The surface this nanobody covers on its target, the cyclin-dependent kinases regulatory subunit, runs from a helical stretch rich in basic residues, across several loops, to a partly hydrophobic patch of β-sheet. All the structures and outcomes here are computed rather than measured, with each predicted complex judged at its interface.

The target sequence is: MSRQPRLLSSSERARLEEFQEAIHYSTRYSDDTFEYRHVMLPKNMLKAIPRDYFNSETGTLRILLEEEWRGLGITQSLGWEHYETHAPEPHILLFKRNK

The starting nanobody is: EVQLVESGGGVVQPGGSLRLSCAASGFTIDDYIMYWYRQAAGIERELIASINPVDLTTYVDSVKGRFTISRDNSENTMYLQMNSLRAEDTGLYYCARLIEGGPEGIRRRGPPKYYWGQGTLVTVSS

The two are predicted to dock like this:
Amino acid sequence: MSRQPRLLSSSERARLEEFQEAIHYSTRYSDDTFEYRHVMLPKNMLKAIPRDYFNSETGTLRILLEEEWRGLGITQSLGWEHYETHAPEPHILLFKRNK
Amino acid sequence: EVQLVESGGGVVQPGGSLRLSCAASGFTIDDYIMYWYRQAAGIERELIASINPVDLTTYVDSVKGRFTISRDNSENTMYLQMNSLRAEDTGLYYCARLIEGGPEGIRRRGPPKYYWGQGTLVTVSS
Repeated sequence: MSRQPRLLSSSERARLEEFQEAIHYSTRYSDDTFEYRHVMLPKNMLKAIPRDYFNSETGTLRILLEEEWRGLGITQSLGWEHYETHAPEPHILLFKRNK
Repeated sequence: EVQLVESGGGVVQPGGSLRLSCAASGFTIDDYIMYWYRQAAGIERELIASINPVDLTTYVDSVKGRFTISRDNSENTMYLQMNSLRAEDTGLYYCARLIEGGPEGIRRRGPPKYYWGQGTLVTVSS
């Protein structure tokens, strides 16, 4: 069974609204199988993200479902999947999709 | 310009306590995951604790319940409170922050790189 998304409350969304213009979207890059993109959140935005969006074993963001990362304010086309938290930089989400 | 300076190490008996400090400059510590590592003689550095920007903490099993990581953002300083010390806790203790790799570092698969302090020595002996 698929995991249910943890949706943000109205107050949680309101705290995140000020950061939306500062989210940075990389250009796309690829290998033989996938396209990739990373999305960089402003560091102050992390402090407004609910704690249960973090992996309690690493302190980085956990793998988020589409509804969850869209709820943070990340805007990108269909097909992108959050696939790996980059341990060195917790404000960066890595996305992949099929070519 | 990023600097990390550890202090507070010393010689202590088994069962004793020490509090380590990591003074940071060149960056704001609550913007990053901050780490404590330790290194015993002949062994690679071991991650022992971390604290993230929203105060989530992690610990390796061998120190859980005995060590507490914390930080004081007004002093830009991280701490490690070590209680119930054991002989196997002897080693050189480092604080660390990951070096941001940027787009090329994000694509690389090599091991992460860190800014390190000089370390502070903890000796637990009877």

Numbering is sequential along each chain and follows no antibody scheme. In CDR1, Asp30 and Asp31 form salt bridges with the target's Lys47. In CDR2, Val54 and Leu56 lie against the target's Arg51 and Phe54. CDR3 passes over the target's Pro88 and Glu89, then sets Ile106 against the sheet. Each trial mutates the best design so far, which I call the parent.

Trial 1 mutates Thr58 to Asn in CDR2, and predicted binding to the target improves. The threonine rests against the target's Glu57; asparagine keeps that contact and adds a hydrogen bond to the Glu57 backbone, plausibly because its amide reaches farther. In CDR3, the binder's Arg109 also gains a salt bridge with the target's Glu84, which may contribute. This variant becomes the parent.

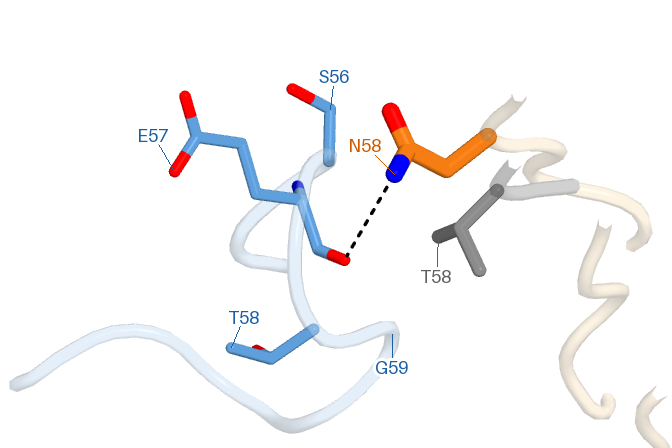
Thr58 to Asn in the binder, with the old side chain gray, the new one orange, and the target's Ser56, Glu57, Thr58 and Gly59 blue. Dashes in these pictures mark polar contacts in a single prediction; the text follows the consensus of the predictions, so the two can differ.

Trial 2 mutates Pro103 to Phe in CDR3, and modelled engagement with the target fades sharply. The proline has no consistent target contact, yet the variant cannot be placed reliably on the target. Proline restricts the backbone, so the mutation may disturb the loop, or this loop may be unable to accommodate a large ring.

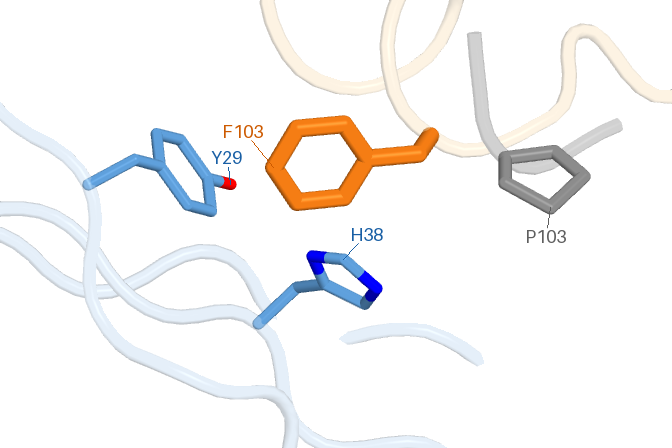
Pro103 to Phe, with the target's Tyr29 and His38.

Trial 3 combines Ile99 to Glu with Pro103 to Phe, both in CDR3, and predicted affinity goes down steeply. In the parent, Ile99 only grazes the target's Pro88. Again no dependable binding geometry emerges, so the glutamate evidently does not compensate for the phenylalanine.

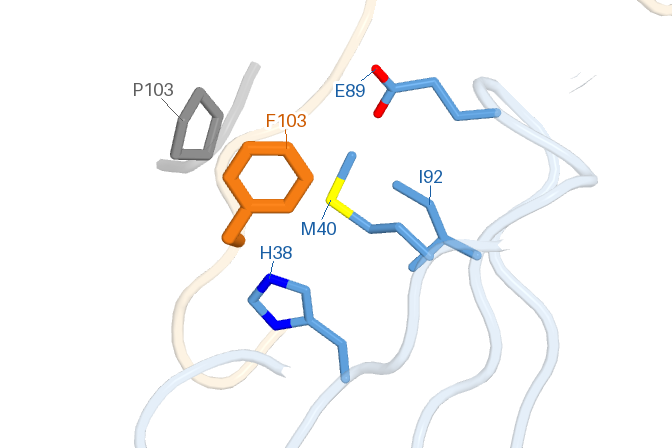
Pro103 to Phe, with the target's His38, Met40, Glu89 and Ile92.

In trial 4, with Ile106 to Leu and Arg109 to Glu installed in CDR3, the nanobody is expected to be a far inferior binder. Ile106 sits against the target's His38, His86 and Ile92, while Arg109 pairs with the target's Glu84 and hydrogen bonds to its Thr85 backbone. The variant has no reliable placement. Reversing the charge could turn attraction to Glu84 into repulsion, but the altered branching at 106 may matter too.

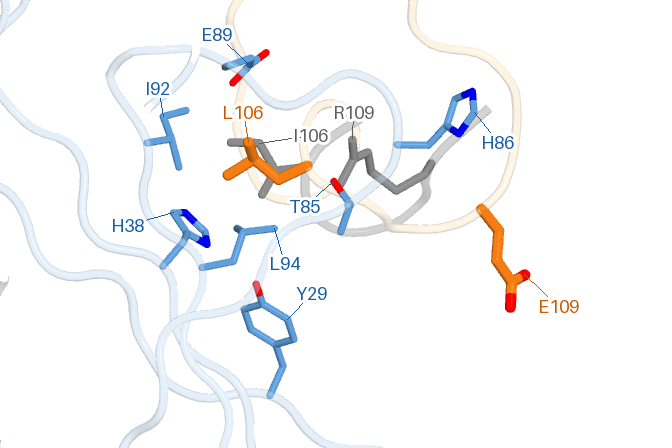
Ile106 to Leu and Arg109 to Glu, with target residues including His38, Thr85, His86 and Ile92.

Trial 5 mutates Glu100 to Pro in CDR3, and computed affinity declines greatly. Either residue touches the target's Glu89, and the losses appear elsewhere: Asp31 gives up its salt bridge to the target's Lys47, and Val54 and Leu98 lose their packing against the target's Arg51 and Ala87. Ile106 does pick up the target's Leu94. My reading is that proline constrains CDR3 in a way that shifts the whole binder.

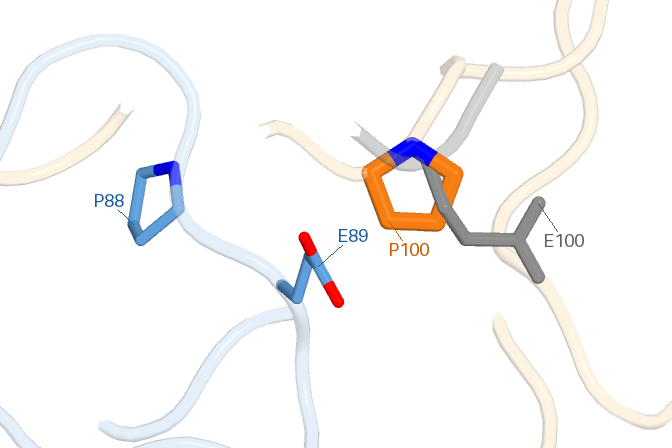
Glu100 to Pro, with the target's Pro88 and Glu89.

Trial 6 pairs Tyr32 to Pro in CDR1 with Val54 to Ala in CDR2, and predicted binding deteriorates severely. Tyr32 hydrogen bonds to the target's Lys43, and Val54 nestles among the target's Lys47, Arg51 and Phe54. Proline lacks the tyrosine's hydroxyl and alanine offers less nonpolar surface than valine, so either could explain why no convincing complex forms in the model.

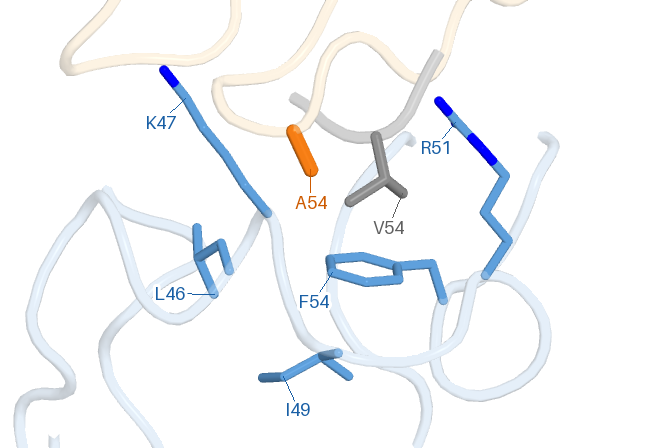
Val54 to Ala, with the target's Leu46, Lys47, Ile49, Arg51 and Phe54.

Trial 7 mutates Leu98 to Tyr and Ile106 to Leu in CDR3, and modelled engagement fades markedly. The tyrosine keeps the target's Pro88 but trades Ala87 for Glu89, while Leu106 keeps the target's His38 and Ile92 but loses His86. The binder's Gly101 gains a backbone hydrogen bond to Glu89, and its Arg109 loses the salt bridge to the target's Glu84. The loop seems to settle less favorably, though neither mutation can be singled out.

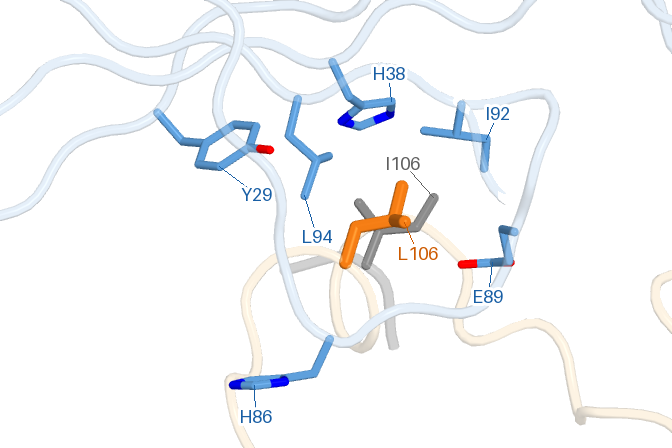
Ile106 to Leu, with target residues including His38, His86, Ile92 and Leu94.

Trial 8 mutates Asp30 to Trp and Ile33 to Asn in CDR1, and predicted affinity goes far down. The variant's position on the target is uncertain, so I can only reason from the parent. Tryptophan removes a charge that pairs with the target's Lys47, and asparagine puts a polar amide where isoleucine lies against the target's Gly59 and Pro90.

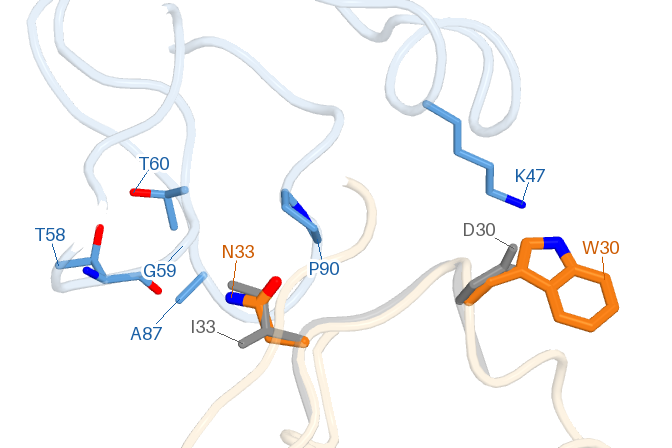
Asp30 to Trp and Ile33 to Asn, laid onto the parent's pose, with target residues including Lys47, Gly59 and Pro90.

In trial 9, with Arg107 to Gly installed in CDR3, the prediction is for a much poorer binder. The arginine leans on the target's Tyr29, and the glycine variant finds no well-defined placement. Glycine both removes the side chain that meets the tyrosine and loosens the backbone, and either effect could be responsible.

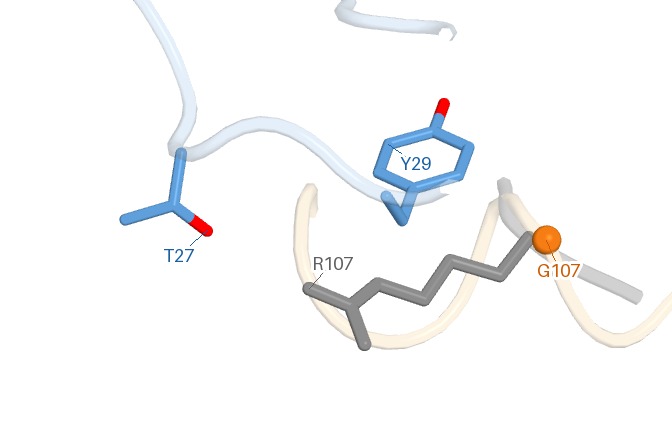
Arg107 to Gly, with the target's Thr27 and Tyr29.

Trial 10 combines Gly101 to Leu with Pro103 to Phe in CDR3, and computed affinity improves. Where Gly101 only brushes the target's Glu89, Leu101 makes a backbone hydrogen bond to it. Phe103 now lies against the target's Ser26, Tyr29 and His38, a partly aromatic surface that suits a phenyl ring. The binder's Tyr32 gains packing against the target's Lys43, while its Leu98, Glu100 and Ile106 shed some contact.

Since Phe103 alone fares badly in this same parent, Leu101 makes the difference, perhaps by restricting the loop so that the ring is presented to the target. What leucine would do alone is untested. Both mutations join Asn58 in the parent.

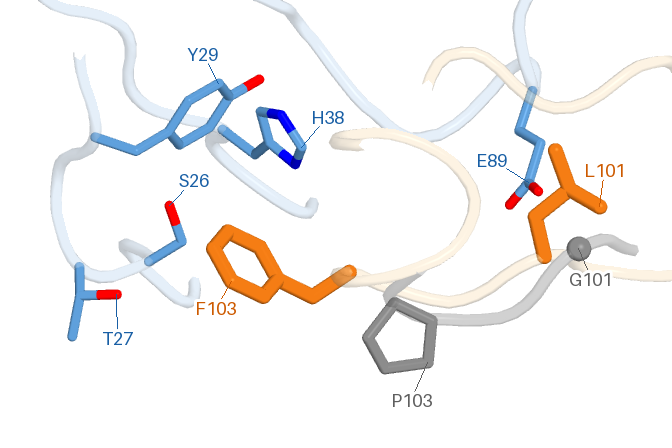
Gly101 to Leu and Pro103 to Phe, with the target's Ser26, Thr27, Tyr29, His38 and Glu89.

Trial 11 pairs Asn58 to Gly in CDR2 with Arg109 to Glu in CDR3, and predicted binding deteriorates greatly. Glycine loses the hydrogen bond and packing with the target's Glu57 and merely skims its Ser56. Arg109 touches the target only lightly in this parent, and Glu109 makes no lasting contact. Among other shifts, Phe103 exchanges the target's Tyr29 for His24. The loss at 58 is the most direct explanation, but the charge reversal cannot be excluded.

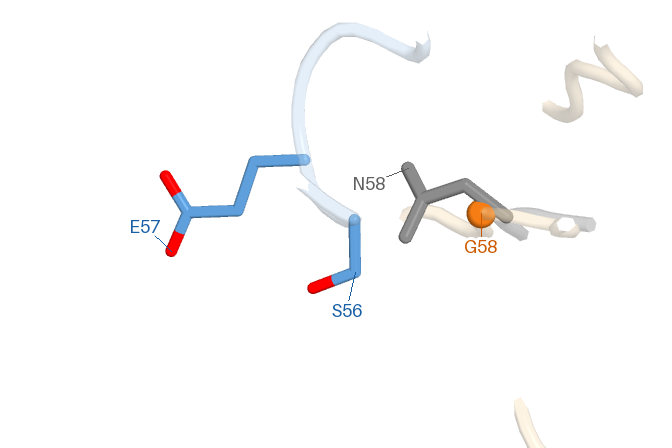
Asn58 to Gly, with the target's Ser56 and Glu57.

Trial 12 mutates Tyr32 to Ala and Ile33 to Phe in CDR1, and modelled engagement falls away sharply, leaving no trustworthy complex to inspect. Alanine cannot reproduce the tyrosine's hydrogen bond and packing with the target's Lys43. Phenylalanine is hydrophobic like isoleucine, but may be too bulky for the space beside the target's Gly59 and Pro90.

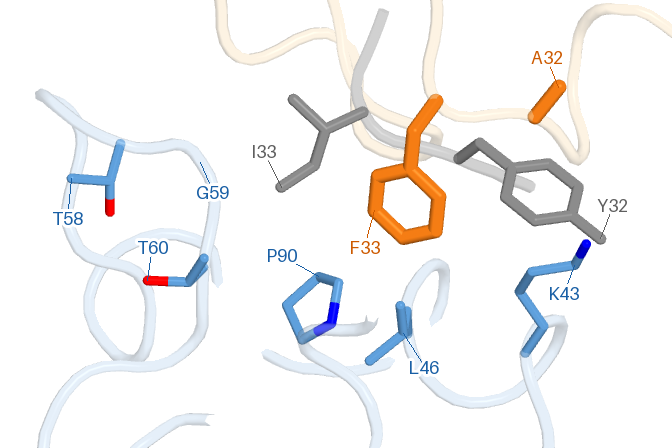
Tyr32 to Ala and Ile33 to Phe, with target residues including Lys43, Gly59, Thr60 and Pro90.

Trial 13 combines Tyr32 to Trp in CDR1 with Leu101 to Tyr in CDR3, and predicted affinity goes down a long way. Tryptophan still touches the target's Lys43 but loses the hydrogen bond. Tyr101 keeps the backbone bond to the target's Glu89 and adds packing there and at Ala87. Phe103 leaves the target's Tyr29, gaining His24, Met40 and a backbone hydrogen bond to His38. These additions apparently do not repay what is lost.

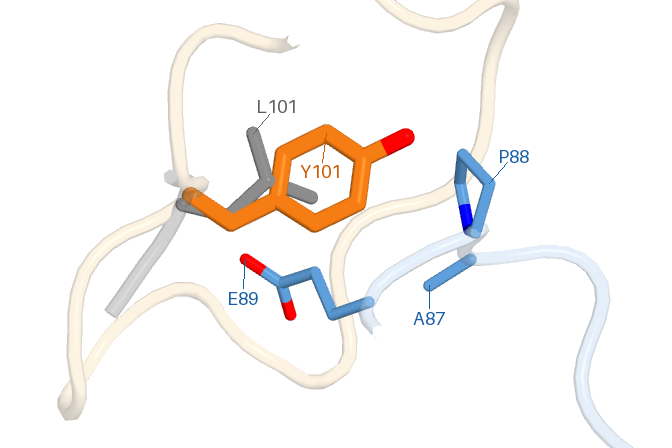
Leu101 to Tyr, with the target's Ala87, Pro88 and Glu89.

In trial 14, with Arg107 to Gln installed in CDR3, the nanobody is expected to be an inferior binder. Both side chains rest on the target's Tyr29, so the contacts alone do not explain the drop. Arginine's length or its positive charge near an aromatic ring may matter, which would also fit the glycine result.

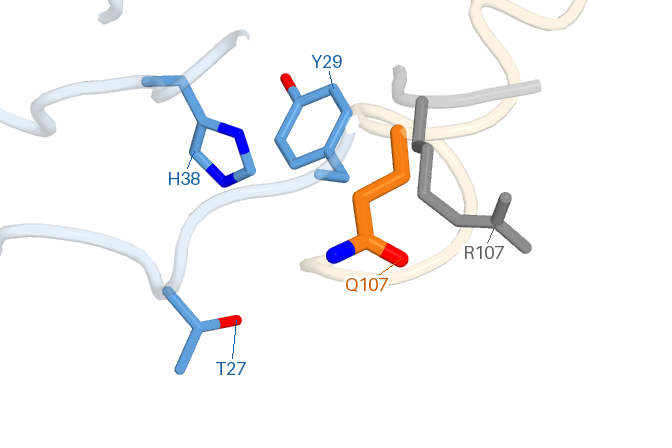
Arg107 to Gln, with the target's Thr27, Tyr29 and His38.

Trial 15 mutates Ile99 to Glu and Gly110 to Leu in CDR3, and computed affinity improves greatly. Their own contacts offer little explanation: position 99 goes from grazing the target's Glu89 to grazing Pro88, and position 110 has no persistent contact before or after. Elsewhere, Ile33 gains the target's Thr60 and Ala87, Leu98 regains Ala87, and Tyr32 loses its packing against the target's Lys43. I suspect an indirect effect on loop shape, which cannot be assigned to either mutation. Both are carried into the parent.

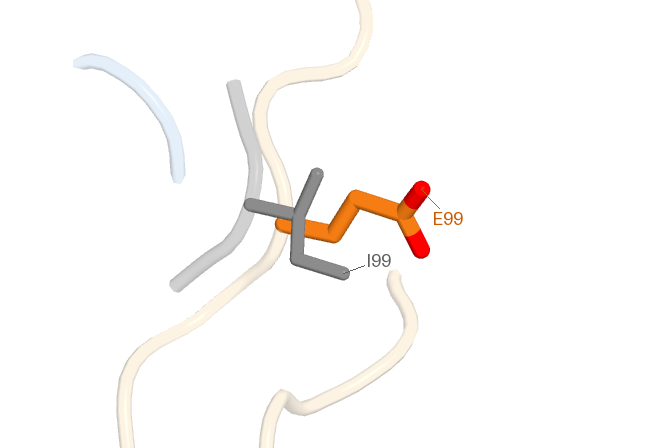
Ile99 to Glu, with no target residue near enough to be drawn.

Trial 16 pairs Asp31 to Tyr in CDR1 with Leu101 to Tyr in CDR3, and predicted binding deteriorates. Tyr31 spreads over the target's Lys43, Asn44 and Lys47 but forfeits the aspartate's salt bridge to Lys47. Tyr101 retains the leucine's contacts with the target's Pro88 and Glu89 and adds His86. The lost charge pair is a plausible cause, although Tyr101 is also present in the weaker-ranked variant of trial 13.

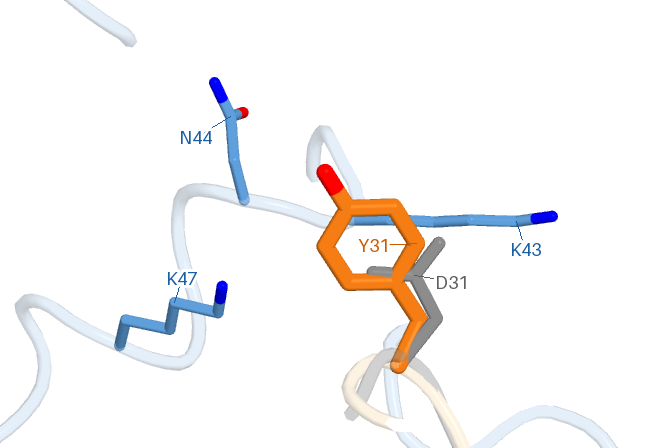
Asp31 to Tyr, with the target's Lys43, Asn44 and Lys47.

The best design of the series is the variant from trial 15, which is predicted to bind far better than the start and has a confidently modelled interface. It carries Thr58 to Asn, Ile99 to Glu, Gly101 to Leu, Pro103 to Phe and Gly110 to Leu.

Its sequence is: EVQLVESGGGVVQPGGSLRLSCAASGFTIDDYIMYWYRQAAGIERELIASINPVDLTNYVDSVKGRFTISRDNSENTMYLQMNSLRAEDTGLYYCARLEELGFEGIRRRLPPKYYWGQGTLVTVSS

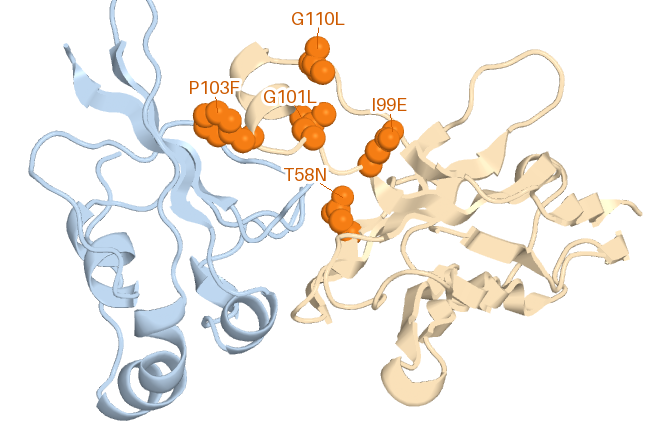
The whole final complex, with the target pale blue, the binder pale orange, and the side chains that differ from the start as orange spheres.

Against this target's basic helical stretch, the predictions favor acidic and hydrogen-bonding side chains: Asp30 and Asp31 for the target's Lys47, and Tyr32 for its Lys43. Beside these they favor medium-sized aliphatic residues, with Ile33 against the target's Gly59 and Pro90, and Val54 and Leu56 against its Arg51 and Phe54. Binder position 58 suits an asparagine that reaches the target's Glu57 backbone.

In CDR3, the favored arrangement puts Leu98 and Leu101 on the target's Pro88, with backbone hydrogen bonds from 101 and 102 to its Glu89. Phe103 and Arg107 meet the target's Tyr29, and Ile106 covers the sheet around its His38 and Ile92. The ring at 103 is favored only alongside Leu101, and Glu99 and Leu110 are favored as a pair despite hardly meeting the target.

The clearest things to avoid are proline at 100, glycine or glutamine at 107, and Phe103 while 101 remains glycine. Paired mutations also argue, less specifically, against removing the CDR1 acids, replacing Tyr32, Ile33 or Ile106, trimming 54 or 58, reversing the charge at 109, and placing tyrosine at 98 or 101. In these models, a larger side chain that touches more of the target does not reliably make up for a lost salt bridge or hydrogen bond.